# An antibody against a DsrE family protein

Our target is a bacterial member of the DsrE family, tRNA 2-thiouridine synthesizing protein D. The site spans two helices and the loops and strands beside them, with leucines and glycines in the middle and charged side chains around the rim.

Here is the target: MERAVVIINEAPSSMRAWNGFRLSGALIGADTKAEVFLLNDGAFCALKGQTTPDEISGQNTGAKIKELLGLGARIRLCTQCAQTRGITEGMVVEGVEWVSMVDLAKSIRESNKVVSF

And here is our starting antibody Fv: VH: DVQLQESGPSLVKPSQTLSLTCSVTGDSSKLSYISWIRKFPGNRLEYMGYVNKEDISKYNPSLKSRISITRDTSKNQYYLDLNSVTTEDTATYYCANLAEGYWGQGTLVTVSA VL: DIVLTQSPATLSVTPGNSVSLSCRASQSVYRKLHWYQQKSHESPRLLIKYARYRASGIPSRFRGRGRGTRFRLSINSVETEDFGMYFCQQNYSSNPTFGGGTKLEIK

Co-folded model of the target and the binder:
């Protein structure tokens, strides 16, 4: 099966982060296993309890992560990036994997495509 | 809260298309996608596929040639079409959001001549 | 497809006693294994997410554990309301699958 790595660096407020998640959903629909890595400020995308204004309520990254997880995506959070931002396991959407740069390197080596947002 | 309700015929003849509707009421902003799951006689559950709010869909490979899952953006409704049914398609059909754990009550569809 | 094999098929228990239900996957699903309860004439009810997290409103007597290919659901001090079918489900692959179920019945 085809596999793609999608790296998301930007915070939940960024449309680039949002489009990284949207692309991940489209990849799944195209029979491609999506592995989403959350690096840098992308770590904030995995937080529970995000409330978004009504005007953008459909663009909640926590909710999108739940959708992607339910559809077979792997959502992989850089442990160092999260820890340096004060993010602990209890704060993060259930099912998100806590991983290292070594895990990213392995996924890149084993994947067909890598894109970064 | 969110409520899911399946509707459609309870009896379908072989070779016809089974068509079901899932109606979503309440705060639908909590649901980003809807899946269809069926339970056969004998308690075997089968995931059929999904469609999300961006109209991206994906189907169980065993059904791919004869299944369609769609939605109506204006009515908050989701649809299942299963073509060329046989008696082996007799099952209770559920719409659900597995990520949040919401399920409809299910509807029994019997395929019989 | 990833095959989930549940055992035993039927488990008889006296209320107040504890039980453990098994689910084995044909290949590693990591922790992407979920547990559902289904009582007669009801829809499935999500009990445990990602092998270990209780879903909202699920009593603490339900506890999940495991990873990889072997998973267990424990019910401490079974109550009369717990009798019914229990299913495991994986969403590691893009085609989710369910186990064949374990029937929990009164002894």
């Amino acid at each position: 099966m085809e596999r793609a790595v999608v790296i998301i660096n930007e915070a939940p407020s960024s449309m680039r982060a949002w489009n990284g998640f949207r692309l991940s959903g489209a990849l799944i629909g195209a029979d491609t296993k999506a592995e989403v890595f959350l690096l840098n400020d992308g770590a904030f995308c995995a937080l529970k309890g995000q409330t978004t204004p009504d005007e953008i309520s459909g663009q909640n990254t926590g909710a999108k992560i739940k959708e992607l997880l339910g559809l077979g995506a792997r959502i992989r959070l850089c442990t160092q990036c999260a820890q340096t931002r004060g993010i602990t396991e209890g704060m993060v959407v259930e099912g998100v994997e806590w991983v290292s740069m070594v895990d990213l390197a392995k996924s890149i080596r084993e994947s067909n495509k890598v894109v970064s947002f | 809260d969110v409520q899911l309700q399946e509707s459609g015929p309870s009896l379908v003849k072989p070779s016809q298309t089974l068509s079901l509707t899932c109606s979503v009421t309440g705060d639908s902003s909590k649901l980003s996608y809807i899946s269809w799951i069926r339970k056969f006689p004998g308690n075997r559950l089968e995931y059929m596929g999904y469609v999300n709010k961006e109209d991206i869909s994906k189907y169980n490979p065993s059904l791919k040639s004869r299944i369609s899952i769609t939605r109506d953006t204006s009515k908050n409704q989701y649809y299942l079409d299963l073509n060329s049914v046989t008696t082996e398609d007799t099952a209770t059909y559920y719409c659900a959001n597995l990520a949040e754990g919401y399920w409809g009550q299910g509807t029994l569809v019997t395929v019989s001549a | 497809d990833i095959v989930l094999t549940q055992s035993p098929a039927t488990l008889s228990v006296t209320p107040g006693n504890s039980v453990s239900l098994s689910c084995r996957a044909s290949q590693s699903v990591y922790r992407k294994l979920h547990w559902y309860q289904q009582k007669s004439h009801e829809s499935p009810r999500l009990l445990i997410k990602y092998a270990r997290y209780r879903a909202s409103g699920i009593p603490s007597r339900f506890r999940g554990r495991g990873r990889g290919t072997r998973f267990r659901l424990s019910i401490n001090s079974v109550e009369t309301e717990d009798f019914g079918m229990y299913f495991c489900q994986q969403n590691y692959s893009s085609n989710p699958t369910f186990g064949g179920g374990t029937k929990l019945e009164i002894k």

Residues marked heavy or light belong to the antibody, and all others to the target. Numbering runs sequentially along each chain. Every structure and outcome here is computed, with nothing measured at the bench. Each variant is built on, and compared with, the best design so far, which we call the template.

## The central helix and the Glu94 loop

We begin with heavy Y33R + light Y53L, which should make binding far weaker. In the template, heavy Tyr33 lies against the target's Glu67 and Leu71, and light Tyr53 against Glu94. The variant has no reliable pose, so we cannot say what the new side chains do or which lost ring matters more.

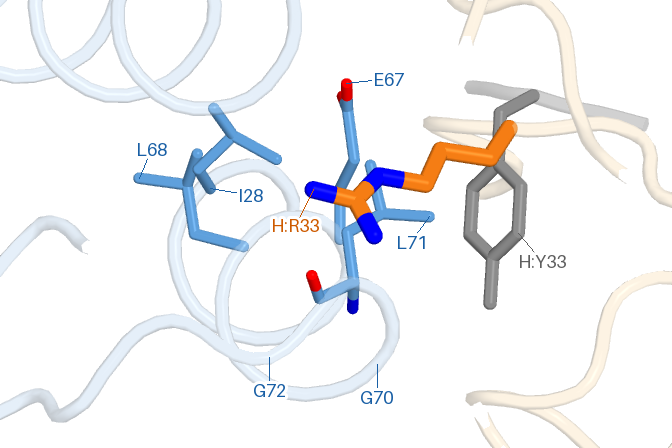
Heavy Y33R, overlaid on the template's pose near target Glu67 and Leu71, with the old side chain gray, the new one orange and target residues blue. In every panel, a dashed line is a polar contact in that particular model; only those that persist from model to model count as bonds in the text.

The heavy Y50I + light S94T variant should bind about as well as the template. Isoleucine keeps the tyrosine's contact with Leu71, and threonine settles against Met1 and Ile28, where serine hardly reached the target. However, heavy Tyr33 leaves Leu71 and heavy Ser32 loses its hydrogen bond to Glu67. Gains and losses may cancel, and we keep the template.

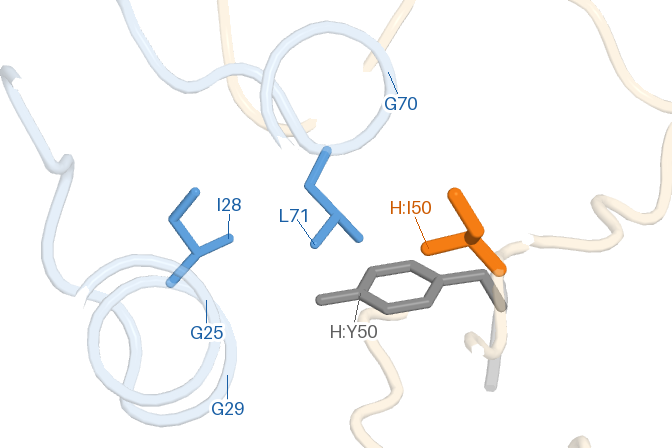
Heavy Y50I beside target Ile28, Gly70 and Leu71.

From what the model says, light K49R + light Y50V likely diminishes binding. Arginine preserves the salt bridge to Glu94 and also leans on that residue, while valine touches Glu94 and Gly95 as tyrosine did. The contacts don't explain the decline, although a small branched side chain may cover this loop less fully than a ring.

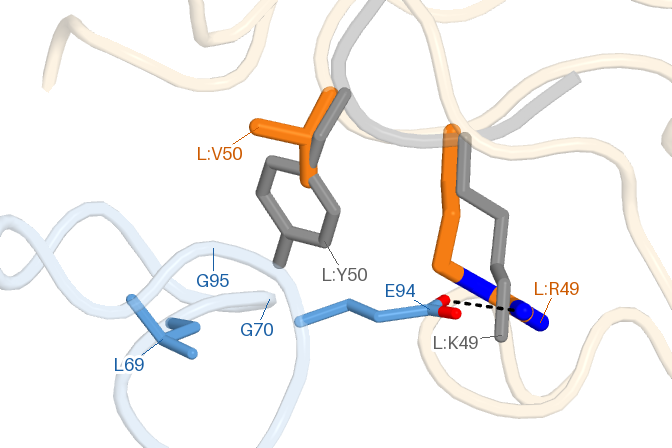
Light K49R + light Y50V at target Glu94 and Gly95.

Heavy E54L + light Y53N, placed in the template, shifts predicted binding sharply for the worse. Heavy Glu54 forms salt bridges with Arg22 and Lys64, which leucine cannot do, and asparagine removes the ring resting on Glu94. Either loss could matter, but the new complex is too uncertain to interpret.

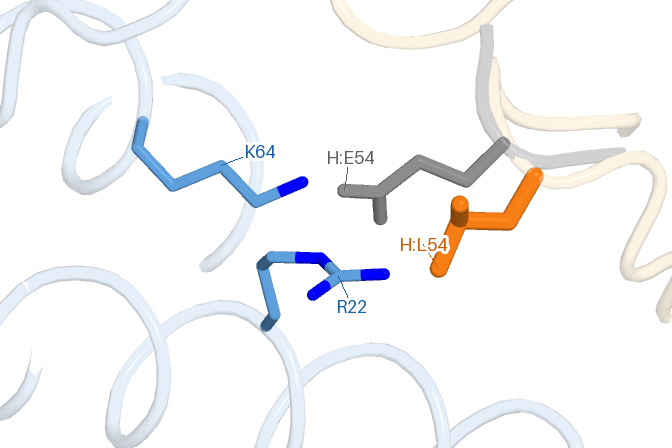
Heavy E54L, overlaid on the template's pose near target Arg22 and Lys64.

Next comes light Y50Q + light Y53R + light S93D, and the computed verdict is detrimental. Light Gln50 keeps the contact with Gly95 but gives up Glu94. Light Arg53 adds a salt bridge to Glu94, yet sits near the target's Lys48, where repulsion may offset the gain. Light Asp93, like the serine before it, only grazes the target.

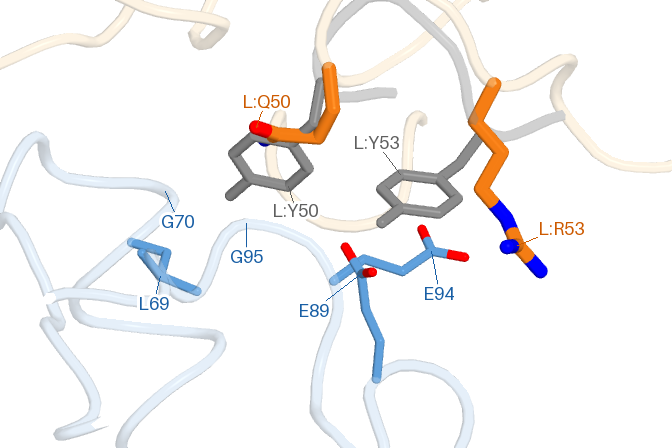
Light Y50Q + light Y53R near target Glu89, Glu94 and Gly95.

## The helices under the heavy chain

Adding heavy Y33D + heavy Y50S should make binding much weaker. Both tyrosines rest on Leu71 in the template, and the model finds no convincing placement for the variant. We can infer that short polar side chains make poor cover for a leucine, and the aspartate may also be repelled by Glu67.

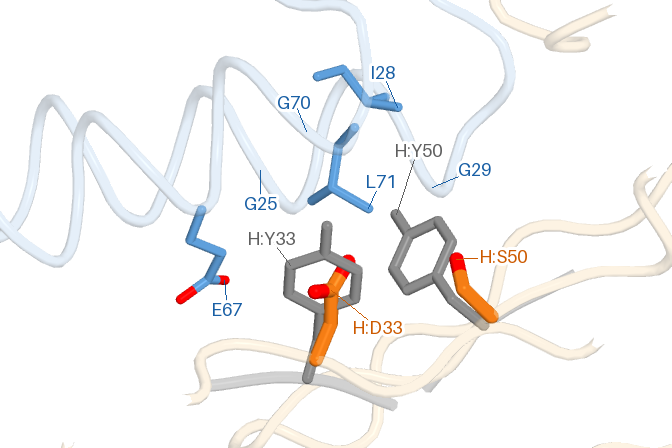
Heavy Y33D + heavy Y50S with target Glu67, Gly70 and Leu71.

The heavy I56V + heavy K58L + heavy A99I variant should bind less tightly than the template. Heavy Ile56 fits against Gly25 and Ala26, whereas the shorter valine scarcely reaches that helix. Leucine gives up the lysine's salt bridge to Asp31 and most of its contact with Ile28. Heavy Ile99 meets Lys66 more fully than alanine did, apparently without making up the difference.

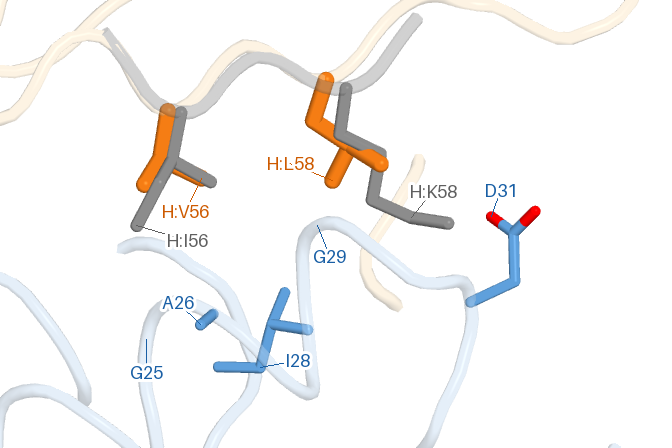
Heavy I56V + heavy K58L along target Gly25, Ala26, Ile28 and Asp31.

By the model's account, heavy E54L + heavy E100G + light Y50V likely diminishes binding greatly. These mutations remove the acid paired with Arg22 and Lys64, the acid paired with Lys66, and the ring over Glu94 and Gly95. Lost charge pairing is a plausible cause, though we have no trustworthy pose to check.

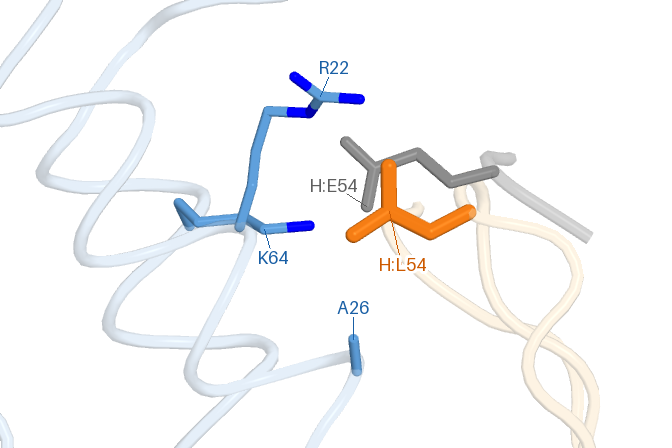
Heavy E54L, superimposed on the template's pose beside target Arg22, Ala26 and Lys64.

Putting heavy Y50Q + heavy A99E into the template shifts predicted binding unfavorably. Glutamine still touches Leu71, and glutamate lies against Lys66, which alanine only brushed, but forms no salt bridge. Elsewhere, heavy Tyr33 loses Leu71 and heavy Lys58 trades its Asp31 salt bridge for a hydrogen bond to the Leu71 backbone. These rearrangements may outweigh a new bridge from light Lys32 to Glu97.

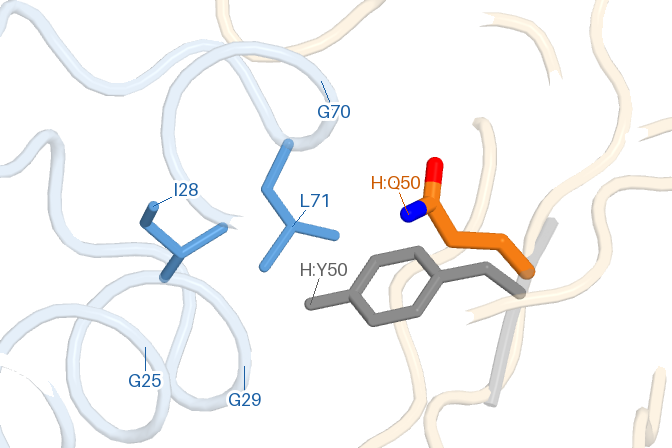
Heavy Y50Q facing target Ile28, Gly70 and Leu71.

For heavy Y33R + light Y92M, the computed verdict is strongly detrimental. We lose the ring on Glu67 and Leu71, along with the ring on the target's Lys33, and no dependable pose emerges. Each variant replacing heavy Tyr33 has fared very badly, which suggests that it matters, although it never changes alone.

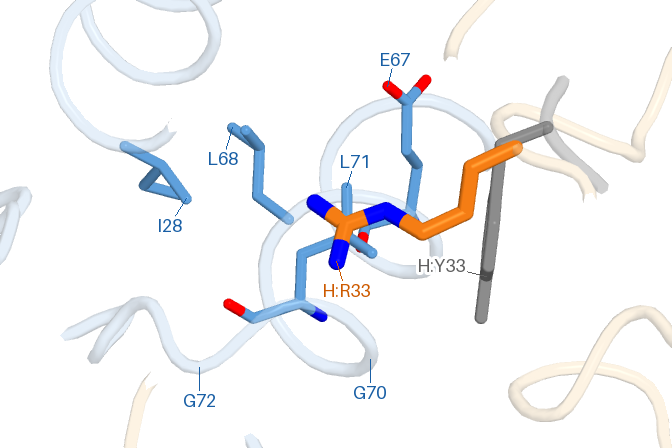
Heavy Y33R, laid onto the template's pose by target Glu67, Gly70 and Leu71.

Introducing heavy Y50P + heavy S57A + light Y50N should weaken binding. Proline still meets Leu71, alanine skims Gly29 as serine did, and asparagine keeps Glu94 but loses Gly95. The antibody also shifts on the target, and heavy Tyr33 moves from Glu67 and Leu71 to Gly70. Proline's constraint on the backbone might contribute, but we cannot separate it from the other changes.

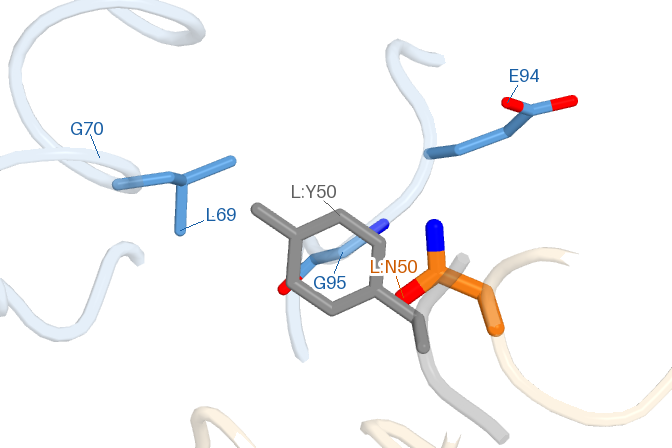
Light Y50N next to target Glu94 and Gly95.

The heavy S29K + heavy S32G + heavy E54D variant should bind more tightly than the template. Heavy Lys29 reaches the target's Ser57 from a position that had no steady contact. Glycine gives up the serine's hydrogen bond to Glu67, and aspartate keeps the salt bridge to Arg22 while dropping Lys64. Heavy Ala99 now rests against Lys66.

With so much given up, the contacts don't readily explain the gain. Perhaps the smaller side chains let the loops sit more comfortably. All three mutations go forward in our new template.

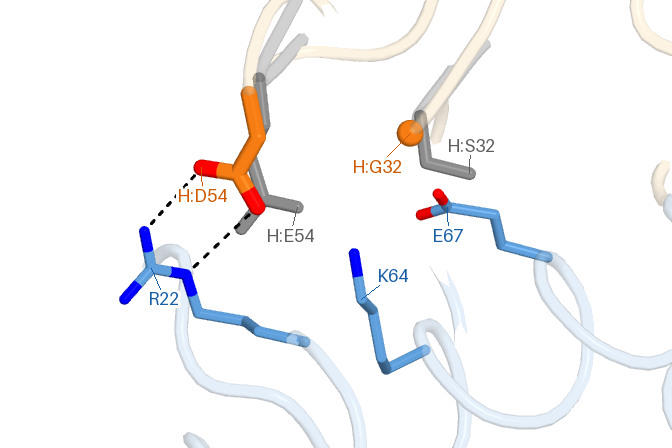
Heavy S32G + heavy E54D with target Arg22, Lys64 and Glu67.

## Lys33, Arg74 and the light chain

From what the model says, heavy G101N + light Y92W likely enhances binding. Tryptophan keeps the tyrosine's backbone hydrogen bond and packing with Lys33, and extends to Arg74. A broad aromatic ring suits such long, positively charged side chains. Heavy position 101 makes no steady target contact before or after, though it could act indirectly. Heavy Lys29 loses its contact with Ser57, and we carry both mutations forward.

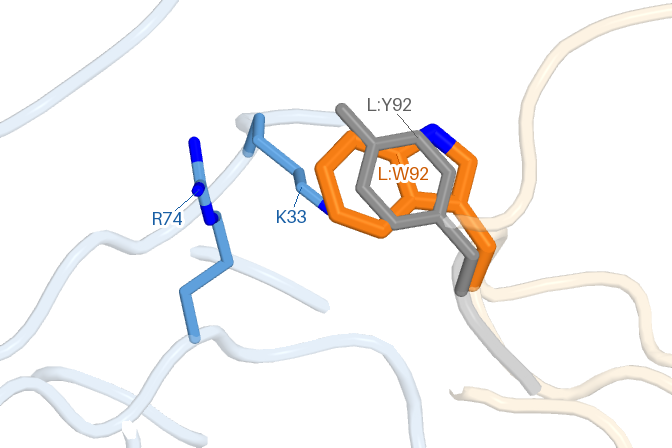
Light Y92W against target Lys33 and Arg74.

Light K32Q + light W92Y, placed in this template, shifts predicted binding unfavorably. Light Lys32 donates a hydrogen bond to the backbone of Ala73, whereas glutamine makes only glancing contact. The restored tyrosine still meets both Lys33 and Arg74. The cost could lie in the missing hydrogen bond, the smaller ring, or both.

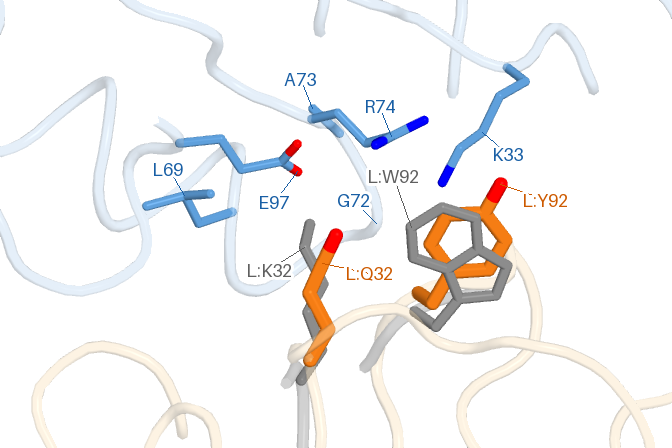
Light K32Q + light W92Y near target Lys33, Ala73 and Arg74.

Now take heavy A99R + light W92D, where the predicted verdict is detrimental. Arginine keeps the alanine's contact with Lys66, adds Gly70 and hydrogen bonds to the Glu94 backbone, but heavy Glu100 loses its salt bridge to Lys66. Aspartate gives up the tryptophan's contacts and lands near Glu97, a like charge. So a patch that looks basic may still be a poor home for an acid.

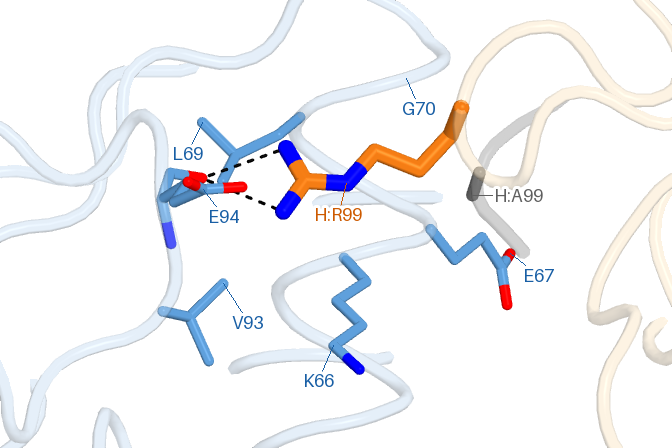
Heavy A99R among target Lys66, Gly70 and Glu94.

## Around Gly70 and Ile28

Adding light N91S + light S94T should make binding tighter. Serine stays against Gly70, though the asparagine's hydrogen bond to the Leu69 backbone is gone. Threonine, with its extra methyl group, turns a marginal contact into packing against Met1 and Ile28, and heavy Lys58 gains Gly29.

We saw the same threonine contacts alongside heavy Y50I with no net gain, so the benefit may depend on the accompanying mutation or on the template. Both mutations are kept.

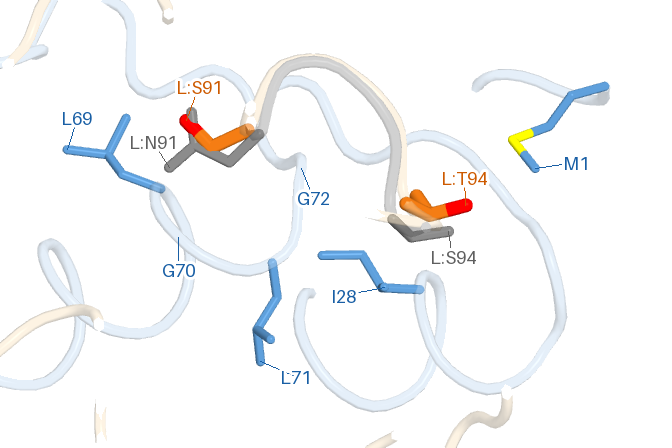
Light N91S + light S94T with target Met1, Ile28, Leu69 and Gly70.

The heavy Y50I + heavy I56M + heavy E100L variant should bind far less tightly than the template. Heavy Ile50 now hardly reaches Leu71, methionine meets Gly29 instead of Gly25 and Ala26, and leucine offers no steady contact in place of the Lys66 salt bridge. The antibody shifts, separating heavy Asn52 from Glu67 and heavy Asp54 from Arg22. Since heavy Y50I was tolerated earlier, the other mutations or the combination seem the likelier cause.

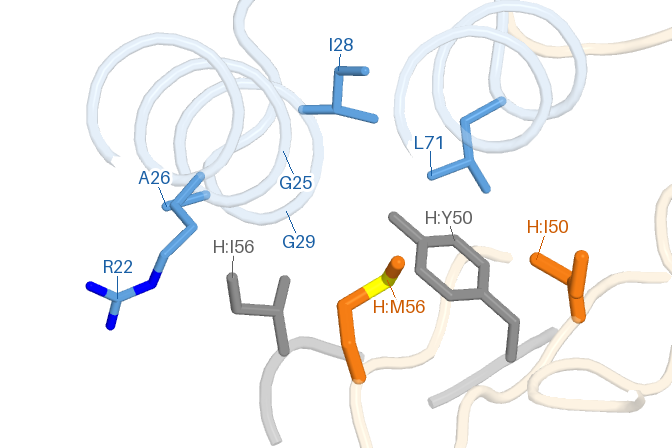
Heavy Y50I + heavy I56M near target Gly25, Ala26, Gly29 and Leu71.

## The whole interface

Our best design carries heavy S29K + S32G + E54D + G101N and light N91S + Y92W + S94T. It is predicted to bind far better than the starting antibody, and its interface is modelled with confidence.

Here is its sequence: VH: DVQLQESGPSLVKPSQTLSLTCSVTGDSKKLGYISWIRKFPGNRLEYMGYVNKDDISKYNPSLKSRISITRDTSKNQYYLDLNSVTTEDTATYYCANLAENYWGQGTLVTVSA VL: DIVLTQSPATLSVTPGNSVSLSCRASQSVYRKLHWYQQKSHESPRLLIKYARYRASGIPSRFRGRGRGTRFRLSINSVETEDFGMYFCQQSWSTNPTFGGGTKLEIK

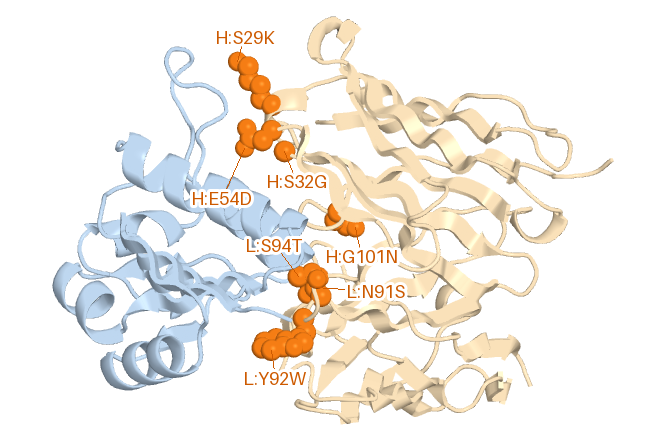
The final complex, with the target pale blue, the antibody pale orange and side chains that differ from the start as orange spheres.

So what does this target want? Because the mutations come in groups, our reading of any one position is an inference. In the middle, the predictions favor aromatic cover, with heavy Tyr33 on Glu67 and Leu71. Heavy Tyr50 joins it on Leu71, though isoleucine is tolerated there in one setting. Close nonpolar contacts continue with heavy Ile56 on Gly25 and Ala26, and light Thr94 on Met1 and Ile28. Small side chains suffice at heavy 32, heavy 99 and light 91, while heavy Asn52 and light Lys32 supply hydrogen bonds to Glu67 and the Ala73 backbone, respectively.

Around the rim, the predictions favor matched charges: heavy Asp54 with Arg22, heavy Glu100 with Lys66, heavy Lys58 with Asp31, and light Lys49 with Glu94. They also favor broad rings, with light Trp92 across Lys33 and Arg74, and light Tyr50 and light Tyr53 over the Glu94 loop.

They argue against a charge at heavy 33, against replacing the acids at heavy 54 and heavy 100 with uncharged residues, against an acid at light 92 near Glu97, and against trading those light chain rings for nonaromatic side chains, even when the trade brings a new salt bridge.